# Side chains at the interface of a minibinder and a DNA repair methyltransferase

The starting design is an 86-residue helical minibinder that sits against methylated-DNA--[protein]-cysteine S-methyltransferase from Actinomycetota, mainly through its fourth and fifth helices. All structures and outcomes here are computed predictions, with no experimental check behind them.

Target: MQRAVRSAPYPTEWGPGWVCWDPTGIVHIDLPGAVRPAADNHTIPPEVSALCASLEAYFAGIGELPAAPGLVARAGTTPWRAAVYRIVSAIVTGTTMTYTEVAAAAARPGAARAVGAAMAANPFAPVIPCHRVVGSDGSLRGYRGGVAMKQRLLAMEGSP

Starting design: GEEELVEELKKAIEEGDEEGLAKILEKLVEIAKKQKGKPSKSIKRMARILKRLPKKKKKHVKRAYSRLIQEHPEKAKMVVKLVRSQ

Here is the predicted structure of the unmutated complex.
């Protein structure tokens, strides 16, 4: 039997986002604008409830994104992706790194496209803050929640 | 009163008084609880100030909020709801 994935909403002014979990732990974060049926009535684990509260405060512009080394480890399905997500998670709010800079920090200079692939595969945006990775020309390239959402997050965080 | 609290909020933000901000956020919630979901014009004004902070002032409020969530998570949650509603 496959495990049931459960979800809990975090409200934002752009609609709800969702934190999703199964018996192994948190497996995915949906950015605001995702469509899901009404929230589960099951007991919400404390770690899920805490993450939802942190995301609500972050999207309200009043709280910081939490450090989530457990989610970083879970997202890193290969040693390369784990290194990339660790580097990206260390980018300070209000600052950015380029795809090229992340690749170099992950000991694979020239691997900017592979960094882009890791950003696209990030299951825990914005907690693993791939929105803080930008093109060397300042272009936003892409984002799981769309470029408009990436622009919003950077503006909320005070990035240039 | 409430108008005095609005001015205290503005001053604490301008001065970067993070301890004072945390106490003002607690008072904001206490007053809002007594209003039972019908916030006064002063409470709405404070929520708008918090929502629309200039970039340089946001860090002080975020640090005050971080203190509040550690000590009084229920109050911190209500601050977020008030700010989001504006």
């Amino acid at each position: 039997m496959q495990r049931a994935v459960r979800s809990a909403p975090y409200p934002t002014e752009w609609g709800p986002g969702w934190v999703c979990w199964d018996p192994t732990g948190i497996v995915h974060i949906d950015l605001p604008g995702a469509v899901r049926p009404a929230a589960d009535n099951h007991t919400i684990p404390p770690e899920v409830s805490a993450l939802c509260a942190s995301l609500e405060a972050y999207f309200a512009g009043i709280g910081e994104l939490p450090a989530a080394p457990g989610l970083v480890a879970r997202a890193g399905t290969t040693p390369w992706r784990a290194a990339v997500y660790r580097i990206v998670s260390a980018i300070v709010t209000g600052t950015t790194m380029t795809y090229t800079e992340v690749a170099a920090a992950a000991a694979r200079p020239g691997a900017a496209r592979a960094v882009g692939a890791a950003m696209a595969a990030n299951p825990f945006a914005p907690v693993i803050p791939c929105h803080r990775v930008v093109g060397s020309d300042g272009s936003l390239r892409g984002y799981r929640g769309g470029v408009a959402m990436k622009q919003r997050l950077l503006a909320m965080e005070g990035s240039p | 009163g409430e108008e005095e609290l609005v001015e205290e909020l503005k001053k604490a933000i301008e001065e970067g008084d993070e301890e004072g901000l945390a106490k003002i956020l607690e008072k904001l919630v206490e007053i809002a609880k007594k209003q039972k979901g019908k916030p006064s014009k002063s409470i709405k004004r404070m929520a708008r100030i918090l929502k629309r902070l200039p970039k340089k002032k946001k860090k002080h409020v975020k640090r005050a909020y971080s203190r509040l969530i550690q000590e009084h998570p229920e109050k911190a949650k209500m601050v977020v709801k008030l700010v989001r509603s504006q």

On binder helix 4, V61 and Y65 meet target I62, and Y65 also touches target A57 and G63. Binder K62 lies against target E64, while K55 and K58 reach toward the target's C-terminus. On helix 5, V80 rests on target E56 and A57, and R84 forms a salt bridge with that same glutamate. Helix 3 adds a salt bridge from K51 to target E13. Below, residues belong to the binder unless marked as the target's.

## Helix 5 and the supporting helices

The first design combines V29A, K77R and V80A, and the modelled interaction gets stronger. K77 has no lasting contact, whereas R77 lies on target A53 and pairs with target E56. A80 keeps the valine's partners, position 29 stays off the interface, and L50 and I69 pick up target I62 and A53, respectively. The new salt bridge is a plausible cause, though no swap is isolated here. This becomes the running best.

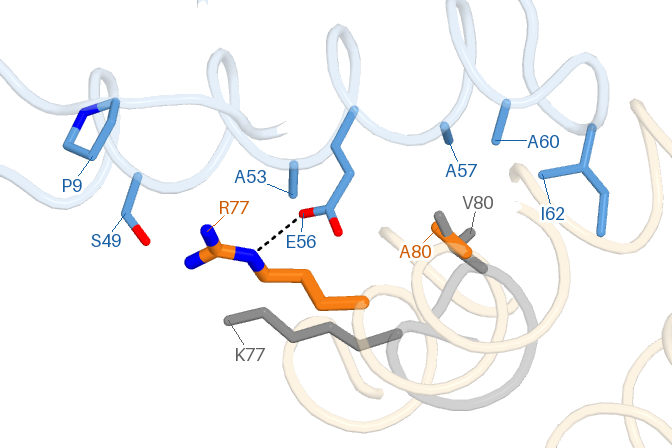
V80A and K77R, with old side chains in gray, new ones in orange, and target residues including A53, E56 and A57 in blue. Dashes in these pictures mark polar contacts in a single prediction; only those that persist from model to model count as bonds in the text.

Adding K33M and Q70K strengthens the modelled interaction again. Neither position holds a target contact before or after, and A80 loses target A57, so the contacts don't explain the gain. Both swaps join the running best.

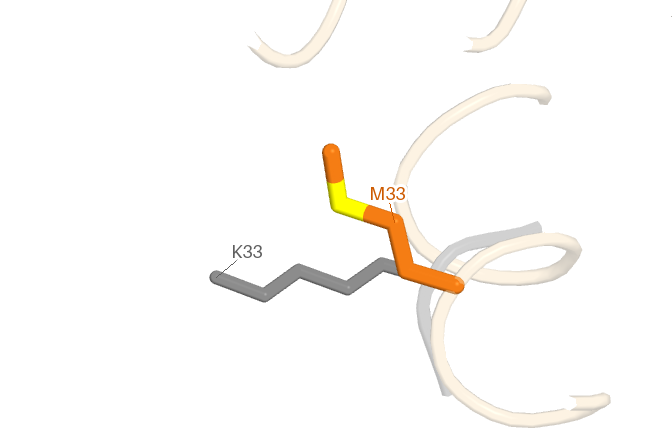
K33M, with no target residue near enough to draw.

## Helices 4 and 5 along the target's helix and loop

With K62E and R84A, the modelled interaction gets much weaker. In the running best, K62 lies along target I62, G63 and E64 and pairs with the glutamate, while R84 covers target P11, T12 and E13 and pairs with target E56. The variant has no reliable placement, plausibly because both positive charges are gone and an acid now faces an acid.

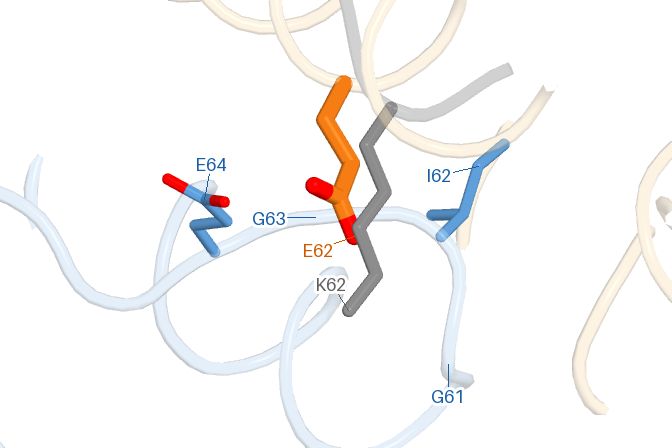
K62E beside target G61, I62, G63 and E64.

K62N alone gives a weaker modelled interaction. Asparagine still touches target E64, but loses the salt bridge and the contacts with target I62 and G63. Lysine's length, its charge or both seem useful along this loop.

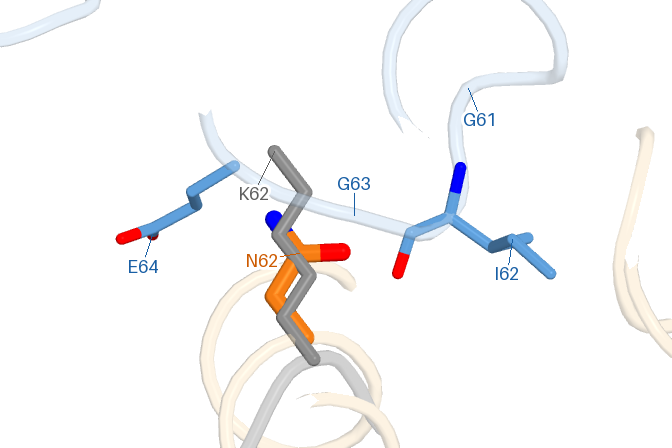
K62N next to the target loop from G61 to E64.

Combining Y65F, I69T and A80R weakens the modelled interaction sharply. The original residues touch target A57 and I62, target A53, and target E56, respectively, and the variant cannot be placed with confidence. Arginine may crowd a spot that suits alanine, or threonine may cover target A53 poorly, but neither effect can be separated from losing the tyrosine hydroxyl.

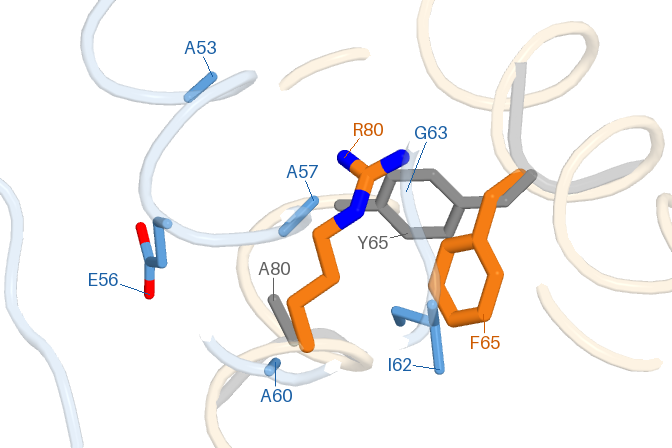
A80R and Y65F, laid onto the earlier design's pose, near target E56, A57 and I62.

The modelled interaction is far weaker with K51E and K62D. Position 51 loses its salt bridge to target E13. D62 makes a hydrogen bond to the backbone of target G63, but brings its negative charge close to target E64. New contacts from K58 to target G61 and from A80 to target A57 apparently cannot offset two charge reversals against an acidic surface.

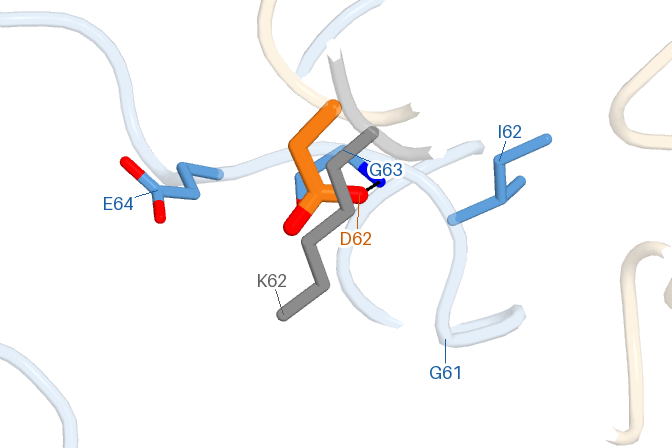
K62D with target I62, G63 and E64.

R77F together with A80G leaves the modelled interaction much weaker. No dependable pose emerges. Phenylalanine cannot replace the salt bridge from R77 to target E56, and glycine both removes the methyl group resting on that glutamate and tends to loosen helices. Either could contribute.

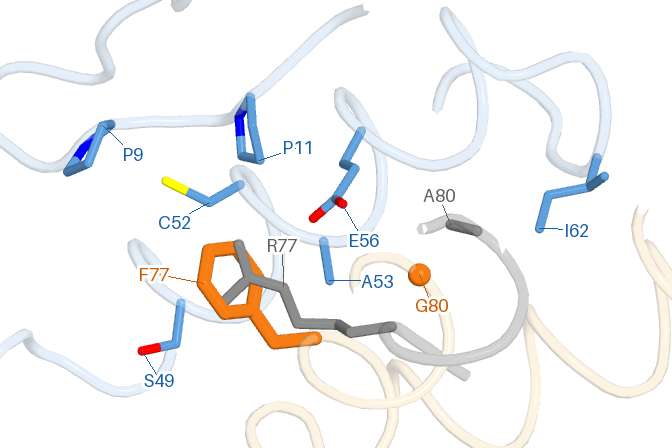
R77F and A80G near target P9, A53 and E56.

A design carrying L50V, K51H and R84F also has a far weaker modelled interaction. Its placement is uncertain. L50 only grazes target I62, whereas K51 and R84 pair with target E13 and E56, so the lost charges are the likelier explanation.

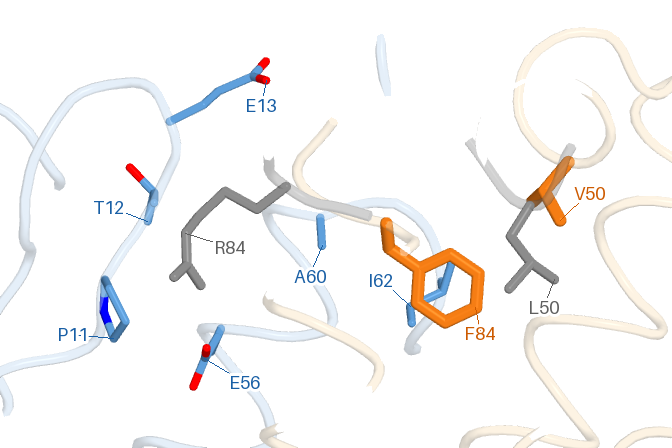
R84F and L50V, laid onto the earlier design's pose, with target P11, E13, E56 and I62.

## In and around the contacts with target I62 and E56

A32V, in helix 2, makes the modelled interaction weaker. Neither side chain has a steady hold on the target. Elsewhere, K62 loses target I62, and A80 trades target E56 for A57. The bulkier valine may shift how the binder's helices sit together, though the contacts offer no direct explanation.

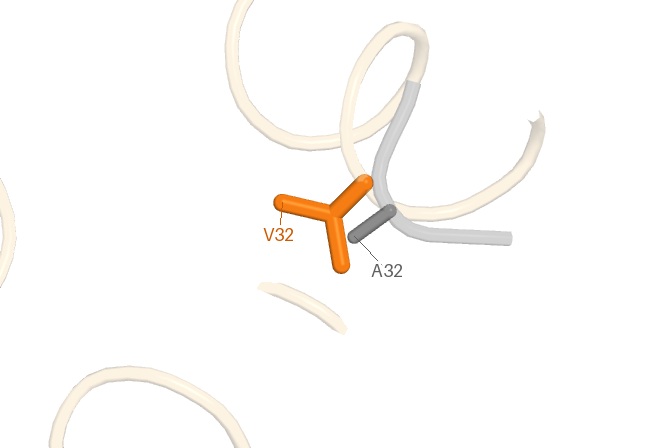
A32V, with no target residue within drawing range.

When L50F, V61M and Y65R come together, the modelled interaction weakens greatly. All three original residues touch target I62, the first two only lightly, and the variant finds no convincing pose. Two larger side chains and a new charge may be a poor match for this small hydrophobic patch.

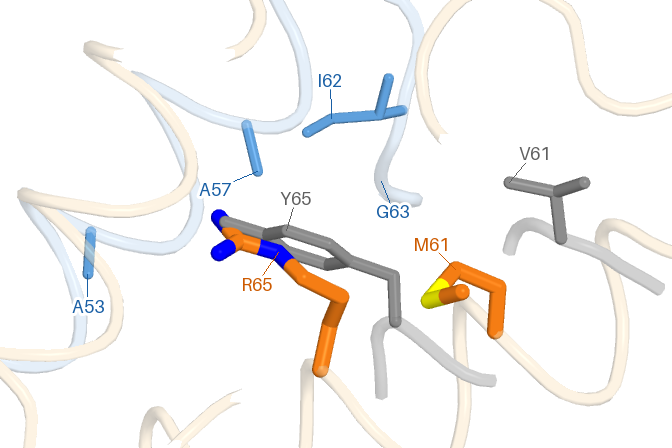
Y65R and V61M around target A57, I62 and G63.

V79R on its own produces a much weaker modelled interaction. Valine just brushes target I62, yet with arginine the binder has no reliable placement. So light a contact hardly explains the drop, and a long, charged side chain may instead disrupt the packing around it.

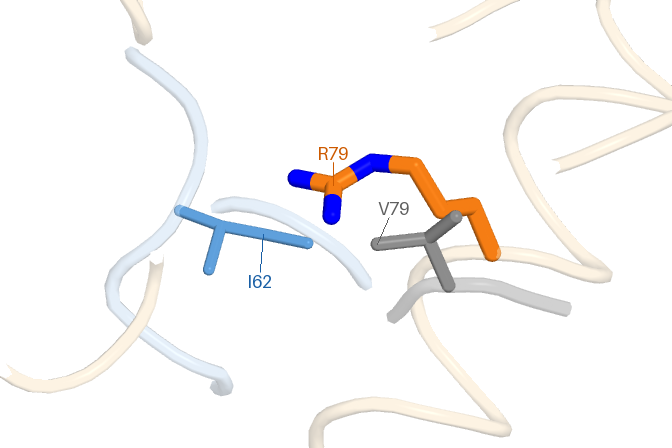
V79R beside target I62.

Pairing K62R with R84Q makes the modelled interaction far weaker. R62 still lies along the target loop and adds a hydrogen bond to the backbone of target M156. Q84 bonds to the backbone of target P11 and E13 and touches target T12 and A60. The salt bridges to target E64 and E56 are both gone, however, which suggests that extra hydrogen bonds are a poor trade for charge pairing here.

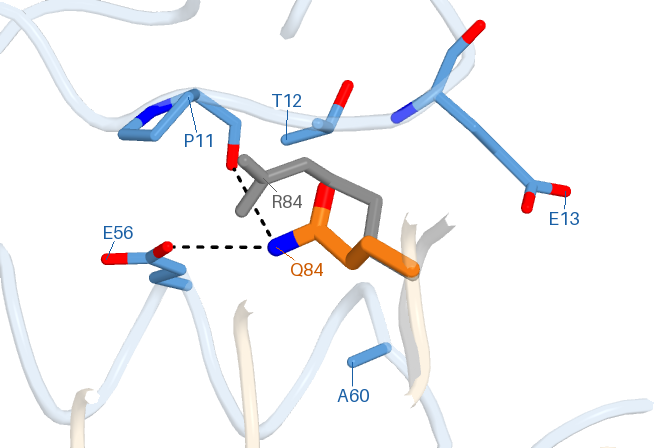
R84Q among target P11, T12, E13, E56 and A60.

With just R84H, the modelled interaction again gets much weaker. The binder cannot be confidently positioned, showing that this site is sensitive by itself. Histidine is shorter and mostly neutral, so it probably cannot both cover target P11 to E13 and pair with target E56. The same reasoning fits the alanine, phenylalanine and glutamine variants.

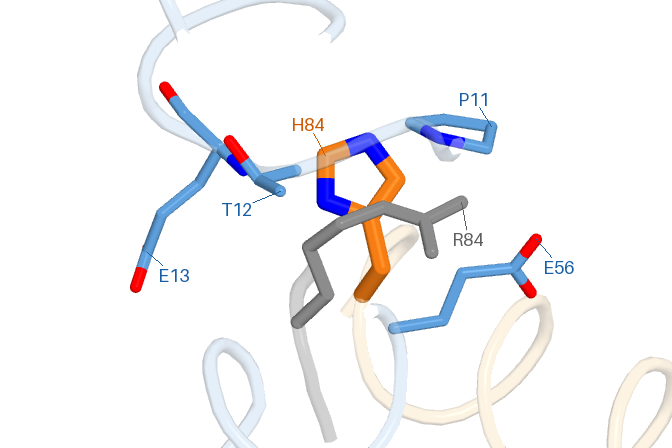
R84H facing target P11, T12, E13 and E56.

V79Q weakens the modelled interaction. Glutamine grazes target I62 as valine does, while I69 gains target S54, and R77 and R84 gain hydrogen bonds to the backbone of target P9 and P11. Those additions don't account for the result. Taken with V79R, it suggests that position 79 prefers a compact, nonpolar residue.

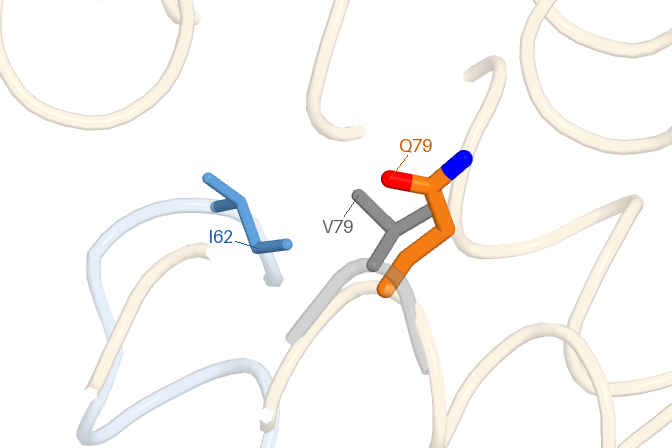
V79Q next to target I62.

K62E returns alongside V83S, and the modelled interaction is much weaker. There is no trustworthy pose to inspect. The swaps take away the positive partner of target E64 and the nonpolar side chain resting on target A60. Every design with an acid at position 62 fares badly, although each carries a second swap.

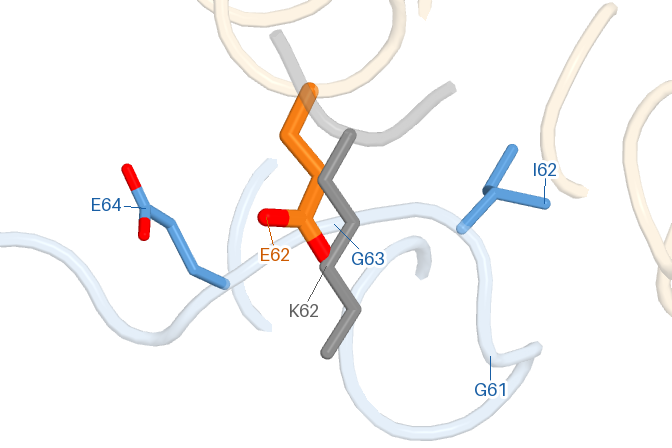
K62E alongside target residues G61 to E64.

R77K with M78F yields a weaker modelled interaction. Lysine only skims target E56, without arginine's salt bridge or its contact with target A53. Position 78 stays off the target, while K62 loses target I62 and A80 regains target A57. This fits the idea that arginine's reach and broad charged tip matter at 77, though M78F may share the blame.

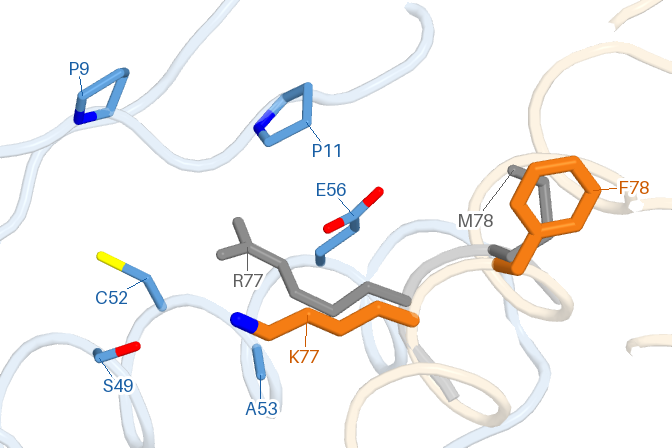
R77K and M78F near target P9, A53 and E56.

Y65I alone makes the modelled interaction much stronger. Tyrosine touches target A57 and I62, whereas isoleucine keeps only the latter. Meanwhile I69 spreads onto target A50 and S54, and R77 gains a hydrogen bond to the backbone of target P9. A smaller hydrophobic residue may let helix 4 settle more snugly. Similar gains accompany V79Q without benefit, so the fit at 65 itself probably matters. This is the new running best.

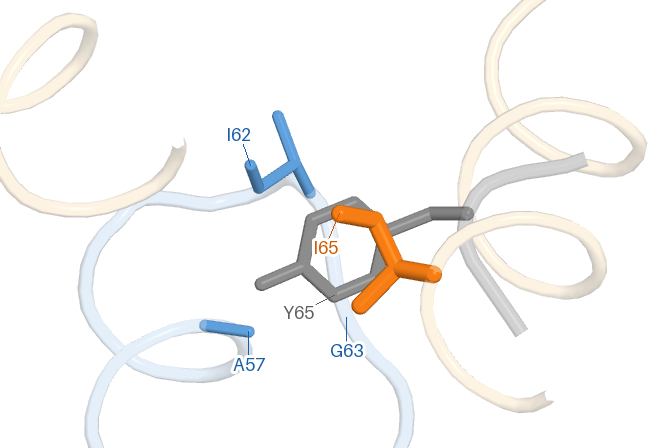
Y65I with target A57, I62 and G63.

From there, L50A, V61I and I65R make the modelled interaction far weaker. All three positions previously touch target I62, L50 only faintly, and the variant has no reliable placement. Arginine at 65 is again a suspect beside that hydrophobic side chain, but it is never tested alone.

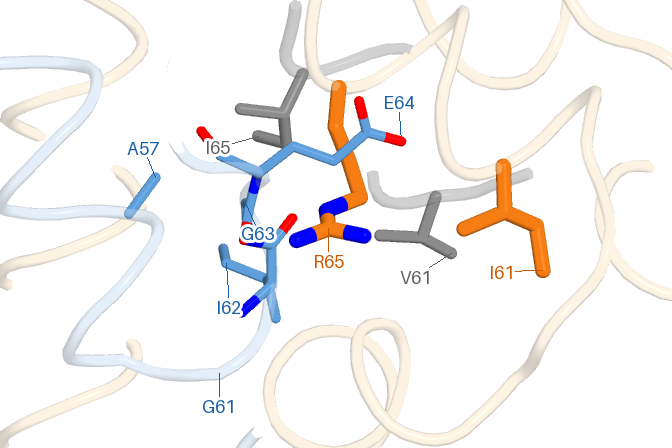
I65R and V61I, laid onto the earlier design's pose, near target A57, I62 and E64.

## The whole interface

The best design overall comes from the Y65I step and carries V29A, K33M, Y65I, Q70K, K77R and V80A. Its modelled interaction is much stronger than the starting design's, and its interface is predicted with confidence.

Final design: GEEELVEELKKAIEEGDEEGLAKILEKLAEIAMKQKGKPSKSIKRMARILKRLPKKKKKHVKRAISRLIKEHPEKARMVAKLVRSQ

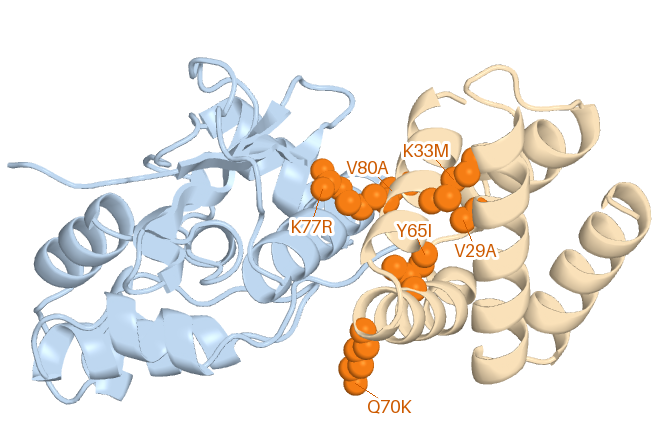
The final complex, with the target in pale blue, the binder in pale orange, and side chains that differ from the start as orange spheres.

The predictions favor a compact nonpolar centre bordered by long, positive side chains. In the final design, V61, I65 and V83 gather around target I62, with isoleucine clearly preferred to tyrosine at 65. I69 covers target A50, A53 and S54, and the small A80 rests on target E56. Arginines suit 77 and 84, where both pair with target E56 and bond to the target backbone at P9 and P11. Lysine is the best residue tried at 62, where it lies along target I62 to E64, although its salt bridge is absent from the final pose.

The predictions disfavor replacing R84, shortening K62 to asparagine, putting polar or charged residues at 79, and enlarging A32 to valine. Combined swaps also argue, less directly, against acids at 51 and 62, arginine at 65, and glycine or arginine at 80. Positive charge appears to help where it can reach a target glutamate, while the patch around target I62 is better served by modest hydrophobic side chains.